# Edits to a minibinder against a Clostridium scindens RNase H family protein

The binder covers a surface made of two helical stretches, a loop and neighbouring strands on an RNase H family protein from Clostridium scindens. This surface mixes charged side chains, exposed backbone and hydrophobic patches, and the 91-residue minibinder meets it with two helices. All structures and binding effects here are computed rather than measured, and they may be mistaken.

Target sequence: MYEIHIFTSVDSANTRKSKKTYQYRLTWKKEVREGTGEIEGTLHEATLQALVEAMRRINQSCKIHIHSGDRYVLNMIDSQLDRWAGNGFRTAKGEPVQSKGLWEELWRLAKGQLIITEKGE

Starting binder: SAKKKLEKYKTAALFYANNAVYTYVYDYSGKKKISKKKLDELIAKKQETIKAIEAAKSKDEILDIIQGFFKEAAAAGIPIDYTKDPEKALQ

Predicted complex (target, then binder):
Amino acid sequence: MYEIHIFTSVDSANTRKSKKTYQYRLTWKKEVREGTGEIEGTLHEATLQALVEAMRRINQSCKIHIHSGDRYVLNMIDSQLDRWAGNGFRTAKGEPVQSKGLWEELWRLAKGQLIITEKGE
Amino acid sequence: SAKKKLEKYKTAALFYANNAVYTYVYDYSGKKKISKKKLDELIAKKQETIKAIEAAKSKDEILDIIQGFFKEAAAAGIPIDYTKDPEKALQ
Repeated sequence: MYEIHIFTSVDSANTRKSKKTYQYRLTWKKEVREGTGEIEGTLHEATLQALVEAMRRINQSCKIHIHSGDRYVLNMIDSQLDRWAGNGFRTAKGEPVQSKGLWEELWRLAKGQLIITEKGE
Repeated sequence: SAKKKLEKYKTAALFYANNAVYTYVYDYSGKKKISKKKLDELIAKKQETIKAIEAAKSKDEILDIIQGFFKEAAAAGIPIDYTKDPEKALQ
């Protein structure tokens, strides 16, 4: 089973919706794969978009280490993603969670993966 | 080496625990009513199980931890398909 590291970054810490440039890097053994893109969105939406694009490039079951400066996203992966998947991605008031589509896609891509969030950076 | 063998077994057991909860959430919540309380309990039990597996010093210890996880899930009224050997379940 491969052990893959995903690194994400966003060019701005601005949490409001604006043009963001995001980057990701996948590493395993001696291999590197990179990607970049632009999104009109929040900081967290840009982080999620980068993670989704990185995860789409994985075609087998892996142990995946996620490195990101976006601690909110890492915390939600650890503590909320399972709960949201169980309740249809809704808040306590019954409204769709913010960025529901990106969280749903991340959940779908997590099938058969072991995800470890790395919060030390 | 014995250390590498233990770490491979831990990784397989972590996959087993994670995939069991994923499968439950995906397959059963769409077909059955579960309470928020039961979902929260299962997620917390998974987190406790992961920590215990990471701290374990032997294969037998890991197997006991996994069996305990599924026994407690079943006692909460959540049916989970169970196997005794995490490595075989992931192959």

The binder's first helix initially runs from target M1 and L114, past the K111 to Q113 loop, to W107. Its second helix faces target D78, D82, R83 and G86. Each variant is built on the current lead and compared with it, beginning with the starting binder. Edited positions always belong to the binder.

Variant 1. Changing L to I at position 14, Y to L at 26 and I to V at 43 is predicted to be very damaging. Binder L14 originally rests on target L114 and I43 on target D82 and R83, while Y26 has no steady partner. The variant cannot be placed reliably, so its contacts offer no explanation.

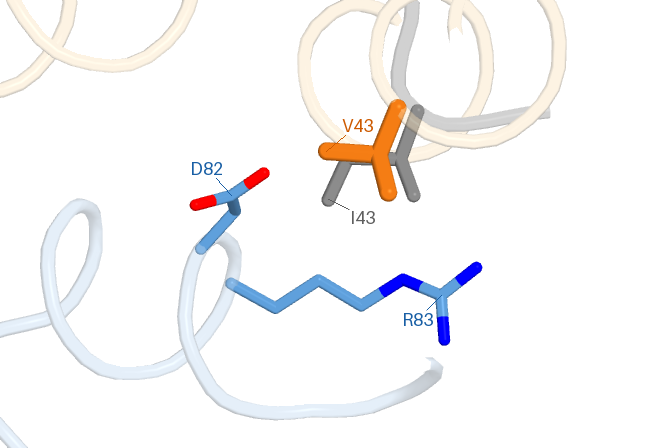
I to V at position 43 beside target D82 and R83, with the old side chain in gray, the new one in orange and target residues in blue. Here and below, any dashes link polar atoms that lie close in one sampled model; a bond that most other predictions lack is treated as absent in the text.

Variant 2. Y to M at position 22 scores far below the current lead. The tyrosine lies against target W107 and K111 and hydrogen bonds to the W107 backbone. Methionine has neither ring nor hydroxyl, and the calculation finds no convincing placement for the binder.

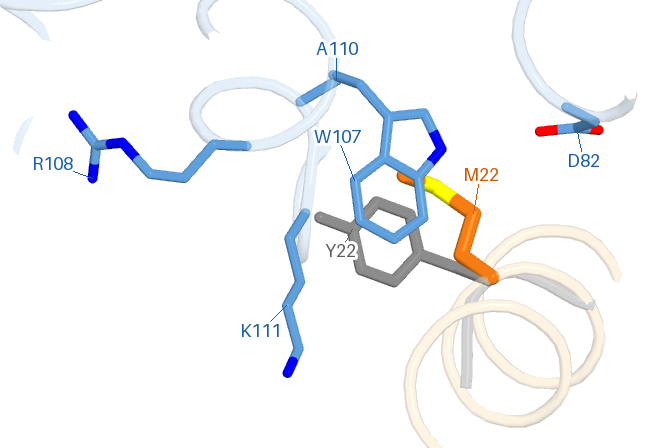
Y to M at position 22, near target W107, A110 and K111.

Variant 3. With Y to F at position 22, the binder is predicted to bind much worse, and its placement is again uncertain. Phenylalanine keeps the ring and removes only the hydroxyl, which suggests that the hydrogen bond to the target backbone helps fix the binder in place.

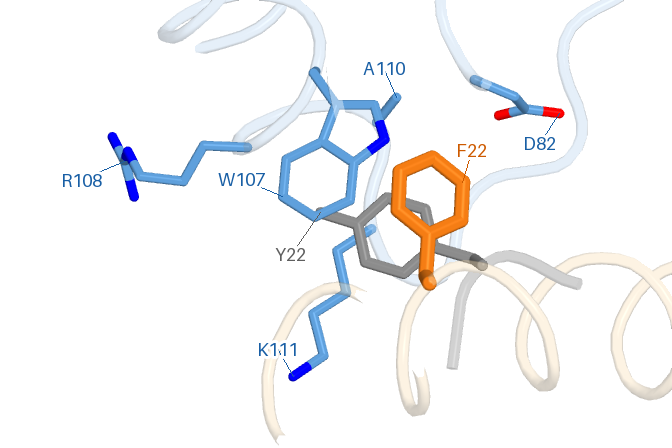
Y to F at position 22, near target W107, A110 and K111.

Variant 4. The combination of F to M at position 15, Y to L at 22, D to Y at 40 and I to L at 43 is strongly disfavored by the calculation. No reliable complex emerges. The edits remove the ring that touches target M1, S61 and Q113, the acid that pairs with target R83, and the hydroxyl at 22, whose loss may alone be enough.

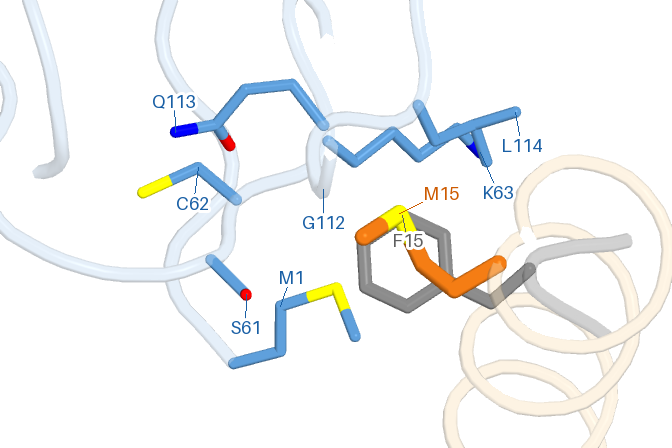
F to M at position 15, near target M1, S61 and Q113.

Variant 5. L to D at position 14, V to D at 21 and Y to F at 26 are together expected to hurt greatly. Aspartate replaces side chains that lie on hydrophobic target L114 and graze acidic target D82. Both seem poor settings for a negative charge, but without a dependable model of the complex this remains conjecture.

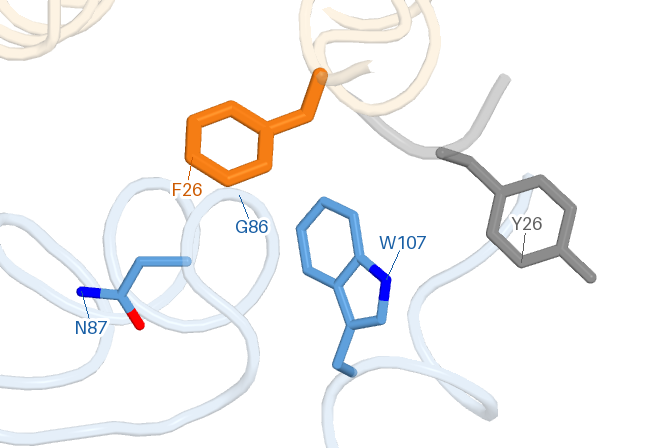
Y to F at position 26, with the variant laid onto the earlier design's pose near target G86, N87 and W107.

Variant 6. Editing F to Y at position 15, Y to I at 22 and K to Y at 46 gives a much lower score. The binder's position is unresolved. It gives up both the hydroxyl at 22 and the lysine that forms a salt bridge with target D82, and their effects cannot be separated.

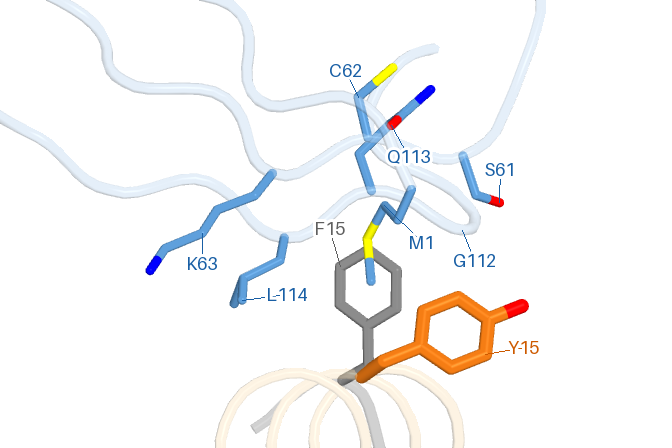
F to Y at position 15, with the variant laid onto the earlier design's pose near target M1, S61 and Q113.

Variant 7. F to I at position 15, V to I at 25 and Q to K at 47 are predicted to be advantageous as a set. Binder I15 settles on target L114, I25 adds target D82 to its contacts with A85 and W107, and K47 only brushes target D78, where glutamine bonded to the backbone. Binder N19 and Y22 gain hydrogen bonds to the backbones of target G112 and R108. A smaller residue at 15 may let the helix seat better, though no edit is isolated. All three are carried forward.

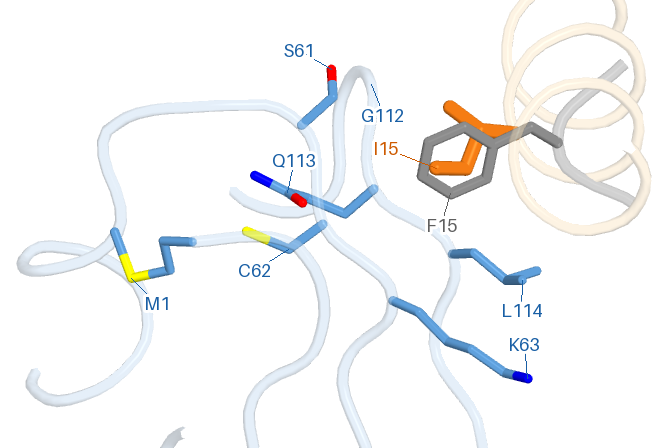
F to I at position 15, near target M1, S61, Q113 and L114.

Variant 8. L to Q at position 14 is predicted to bind better. Glutamine keeps the contact with target L114 and adds a hydrogen bond to target K63, so a long, neutral polar side chain appears to suit this mixed spot. Binder E54 forms a salt bridge with the same lysine, K47 bonds to the target D78 backbone, and I15 moves from target L114 to C62. This becomes the current lead.

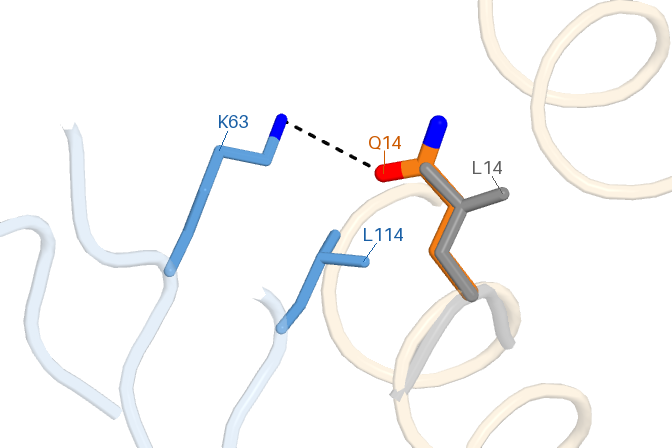
L to Q at position 14, beside target K63 and L114.

Variant 9. Y to M at position 22, L to Y at 39 and I to V at 43 score below the current lead. Binder M22 touches target W107 but loses the hydrogen bond and the K111 contact, and nearby I25 comes away from the target. Binder Y39 gains a bond to the target D82 backbone, yet both it and V43 lose touch with target R83. Given the earlier single edit, position 22 is the likeliest cause.

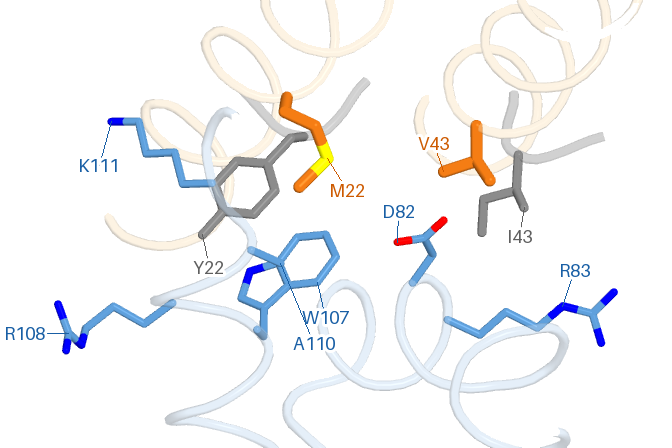
Y to M at position 22 and I to V at 43, near target D82, R83, W107 and K111.

Variant 10. K to N at position 8 is predicted to be tolerated, with essentially no change. Neither side chain holds a steady contact with the target, and the current lead keeps its lysine.

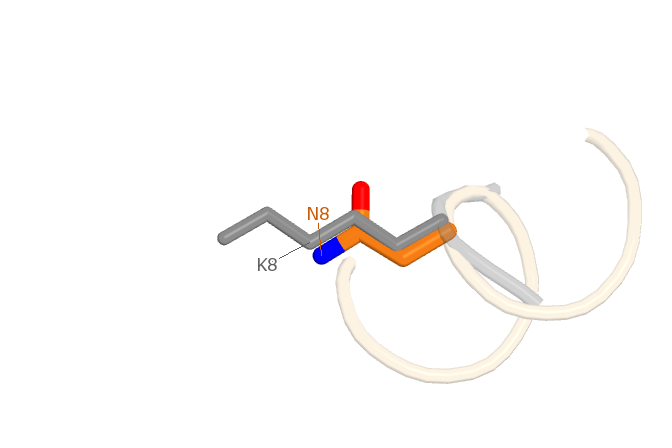
K to N at position 8, with no target residue close enough to be drawn.

Variant 11. The calculation heavily disfavors N to Y at position 18, L to H at 39, K to R at 46 and E to F at 54. Binder Y18 trades a hydrogen bond to the target Q113 backbone for contact with L114, and H39 leaves target R83 and G86. Binder R46 still pairs with target D82, but the salt bridges from binder 54 to target K63 and from binder D40 to target R83 disappear. These polar losses plausibly contribute.

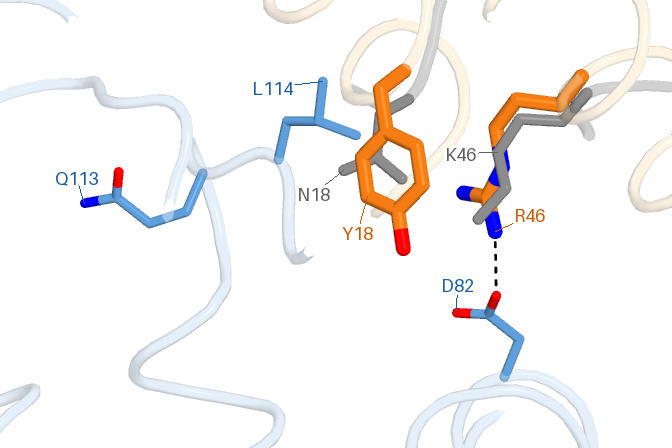
N to Y at position 18 and K to R at 46, near target D82, Q113 and L114.

Variant 12. D to K at position 27, G to K at 30, L to Y at 39 and T to S at 83 are jointly expected to help. Only position 39 steadily touches the target: where leucine lay on R83 and G86, tyrosine covers D82 and G86 and bonds to the D82 backbone. Binder N18 gains a bond to the target A110 backbone and I15 moves from target C62 to G112 and L114, while Q14 loses its bond to target K63. Y39 is a plausible contributor, but it also appears in variant 9 and is not tested alone. All four edits enter the current lead.

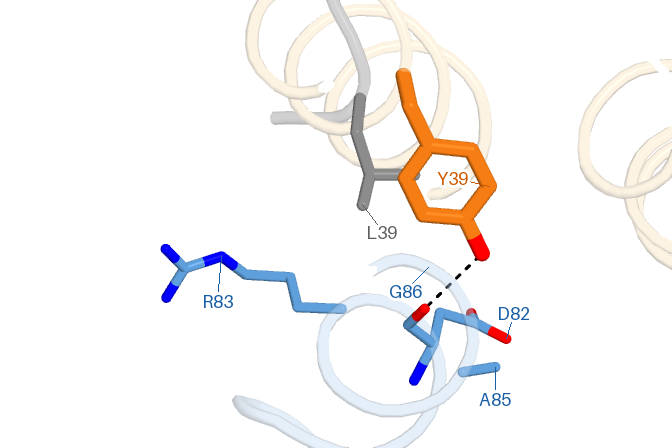
L to Y at position 39, near target D82, R83, A85 and G86.

Variant 13. With I to Y at position 15, D to N at 40, K to R at 47 and I to F at 50, predicted binding is worse. Binder Y15 reaches target M1 but leaves S61 and L114, and neutral N40 cannot keep the salt bridge to target R83. Binder N18 and Y22 each lose a hydrogen bond. New contacts, from R47 to target S79 and D82 and from F50 to target I116, apparently do not compensate.

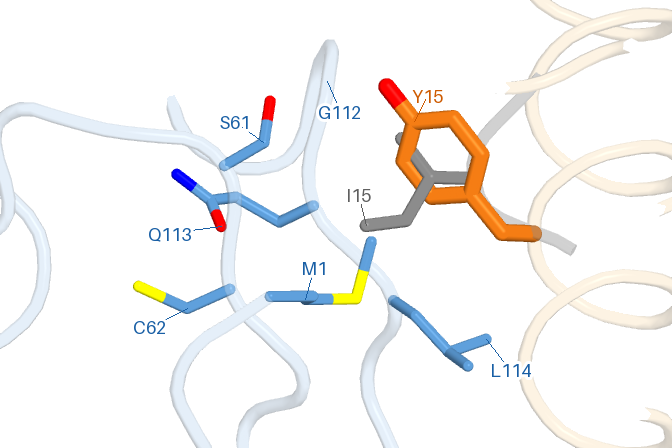
I to Y at position 15, near target M1, S61, G112 and L114.

Variant 14. I to T at position 15, Y to E at 22, Y to W at 39 and K to R at 47 score far lower. The binder shifts on the target. Its E22 abandons target W107 for K111 and the G112 backbone, T15 makes only glancing contacts, and W39 has no steady partner. The shift also brings binder K36 near target R83, where like charges may repel.

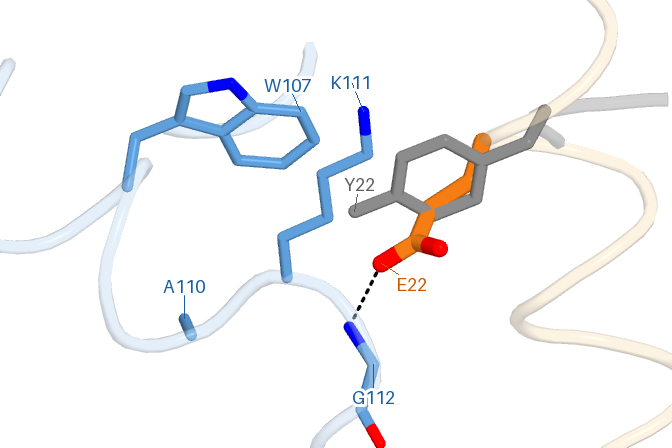
Y to E at position 22, with the old binder laid onto the new pose near target W107, K111 and G112.

Variant 15. Y to M at position 22, made on the current lead, is expected to hurt severely. Methionine still lies against target W107, A110 and K111, but the hydrogen bonds to W107 vanish, as does the one from binder N18 to target A110. Hydrophobic contact alone seems insufficient here.

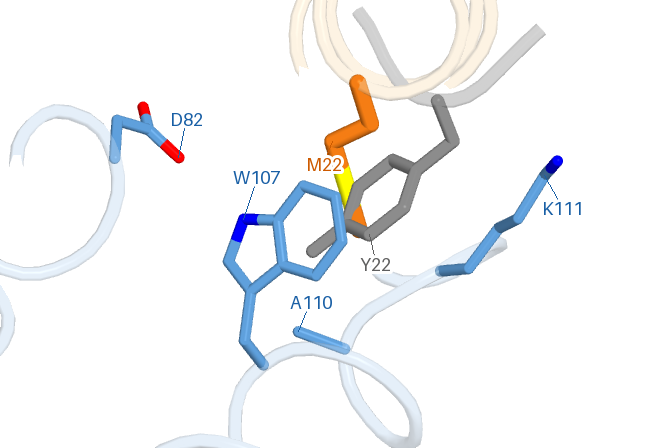
Y to M at position 22, near target D82, W107, A110 and K111.

Variant 16. K to R at position 46 is predicted to bind much worse. The salt bridge to target D82 survives, so the local contact does not explain the result. Binder I15, N18 and Y22 lose interactions with target G112, A110 and W107, respectively, hinting that the bulkier arginine disturbs how the first helix sits.

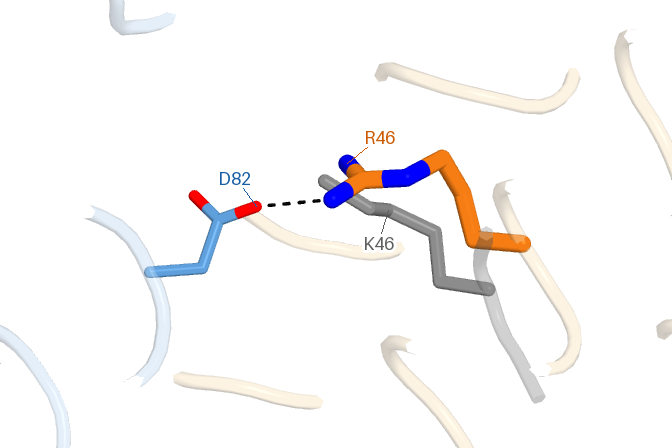
K to R at position 46, beside target D82.

Variant 17. I to H at position 15, Y to F at 22, Y to V at 26 and K to H at 36 are strongly disfavored by the calculation. Binder H15 bonds to the target C62 backbone and H36 meets target N87, while V26 loses target A85. Binder F22 keeps the tyrosine's packing without its hydrogen bonds, again pointing to the hydroxyl.

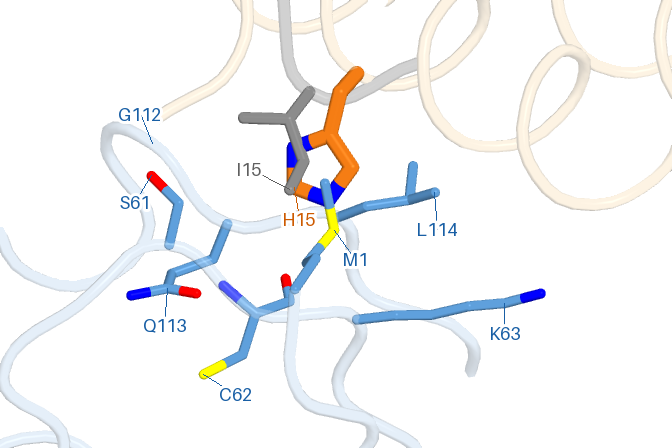
I to H at position 15, near target M1, C62, Q113 and L114.

Variant 18. K to N at position 8, made on the current lead, scores about the same. The asparagine just grazes target M1, where lysine had no steady contact, and the edit is not kept.

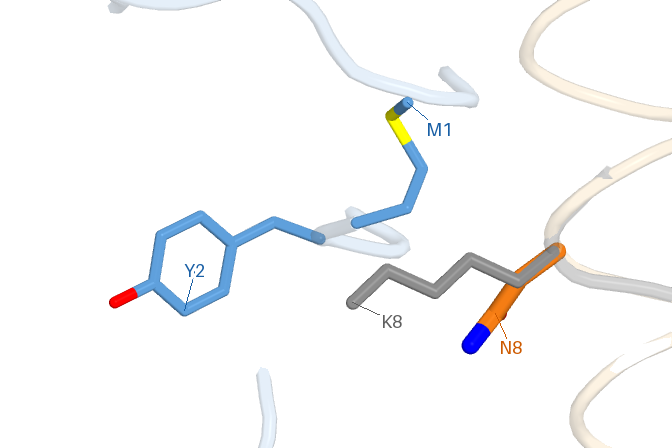
K to N at position 8, near target M1 and Y2.

The best design overall is variant 12, which includes the edits of variants 7 and 8. It is predicted to bind far better than the starting binder, with a confidently modelled interface.

Final binder: SAKKKLEKYKTAAQIYANNAVYTYIYKYSKKKKISKKKYDELIAKKKETIKAIEAAKSKDEILDIIQGFFKEAAAAGIPIDYSKDPEKALQ

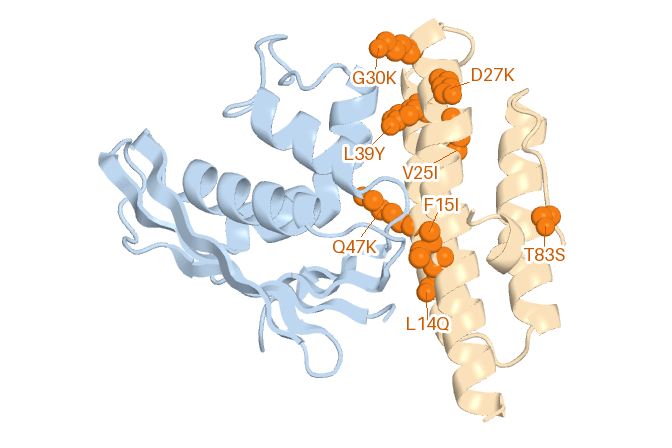
The final complex, with the target in pale blue, the binder in pale orange and side chains that differ from the start as orange spheres.

The predictions favor a binder that combines close packing with hydrogen bonds to this target's exposed backbone. The clearest preference is tyrosine at binder position 22, with its ring on target W107, A110 and K111 and its hydroxyl free to bond. Asparagines at 18 and 19 engage the backbone of target A110, G112 and Q113. Around target L114, the favored design has glutamine at 14 and compact, hydrophobic isoleucines at 15 and 50, while tyrosine at 26 covers target A85 and W107.

On the second helix, the calculation favors lysine at 46 opposite target D82. The final design supports it with aspartate at 40 against target R83, tyrosine at 39 and isoleucine at 43 over target D82, and lysine at 47 on the target D78 backbone, although these are not tested singly. The predictions argue most clearly against replacing Y22 or exchanging K46 for arginine, and more tentatively against rings at 15 or removing the acid at 40.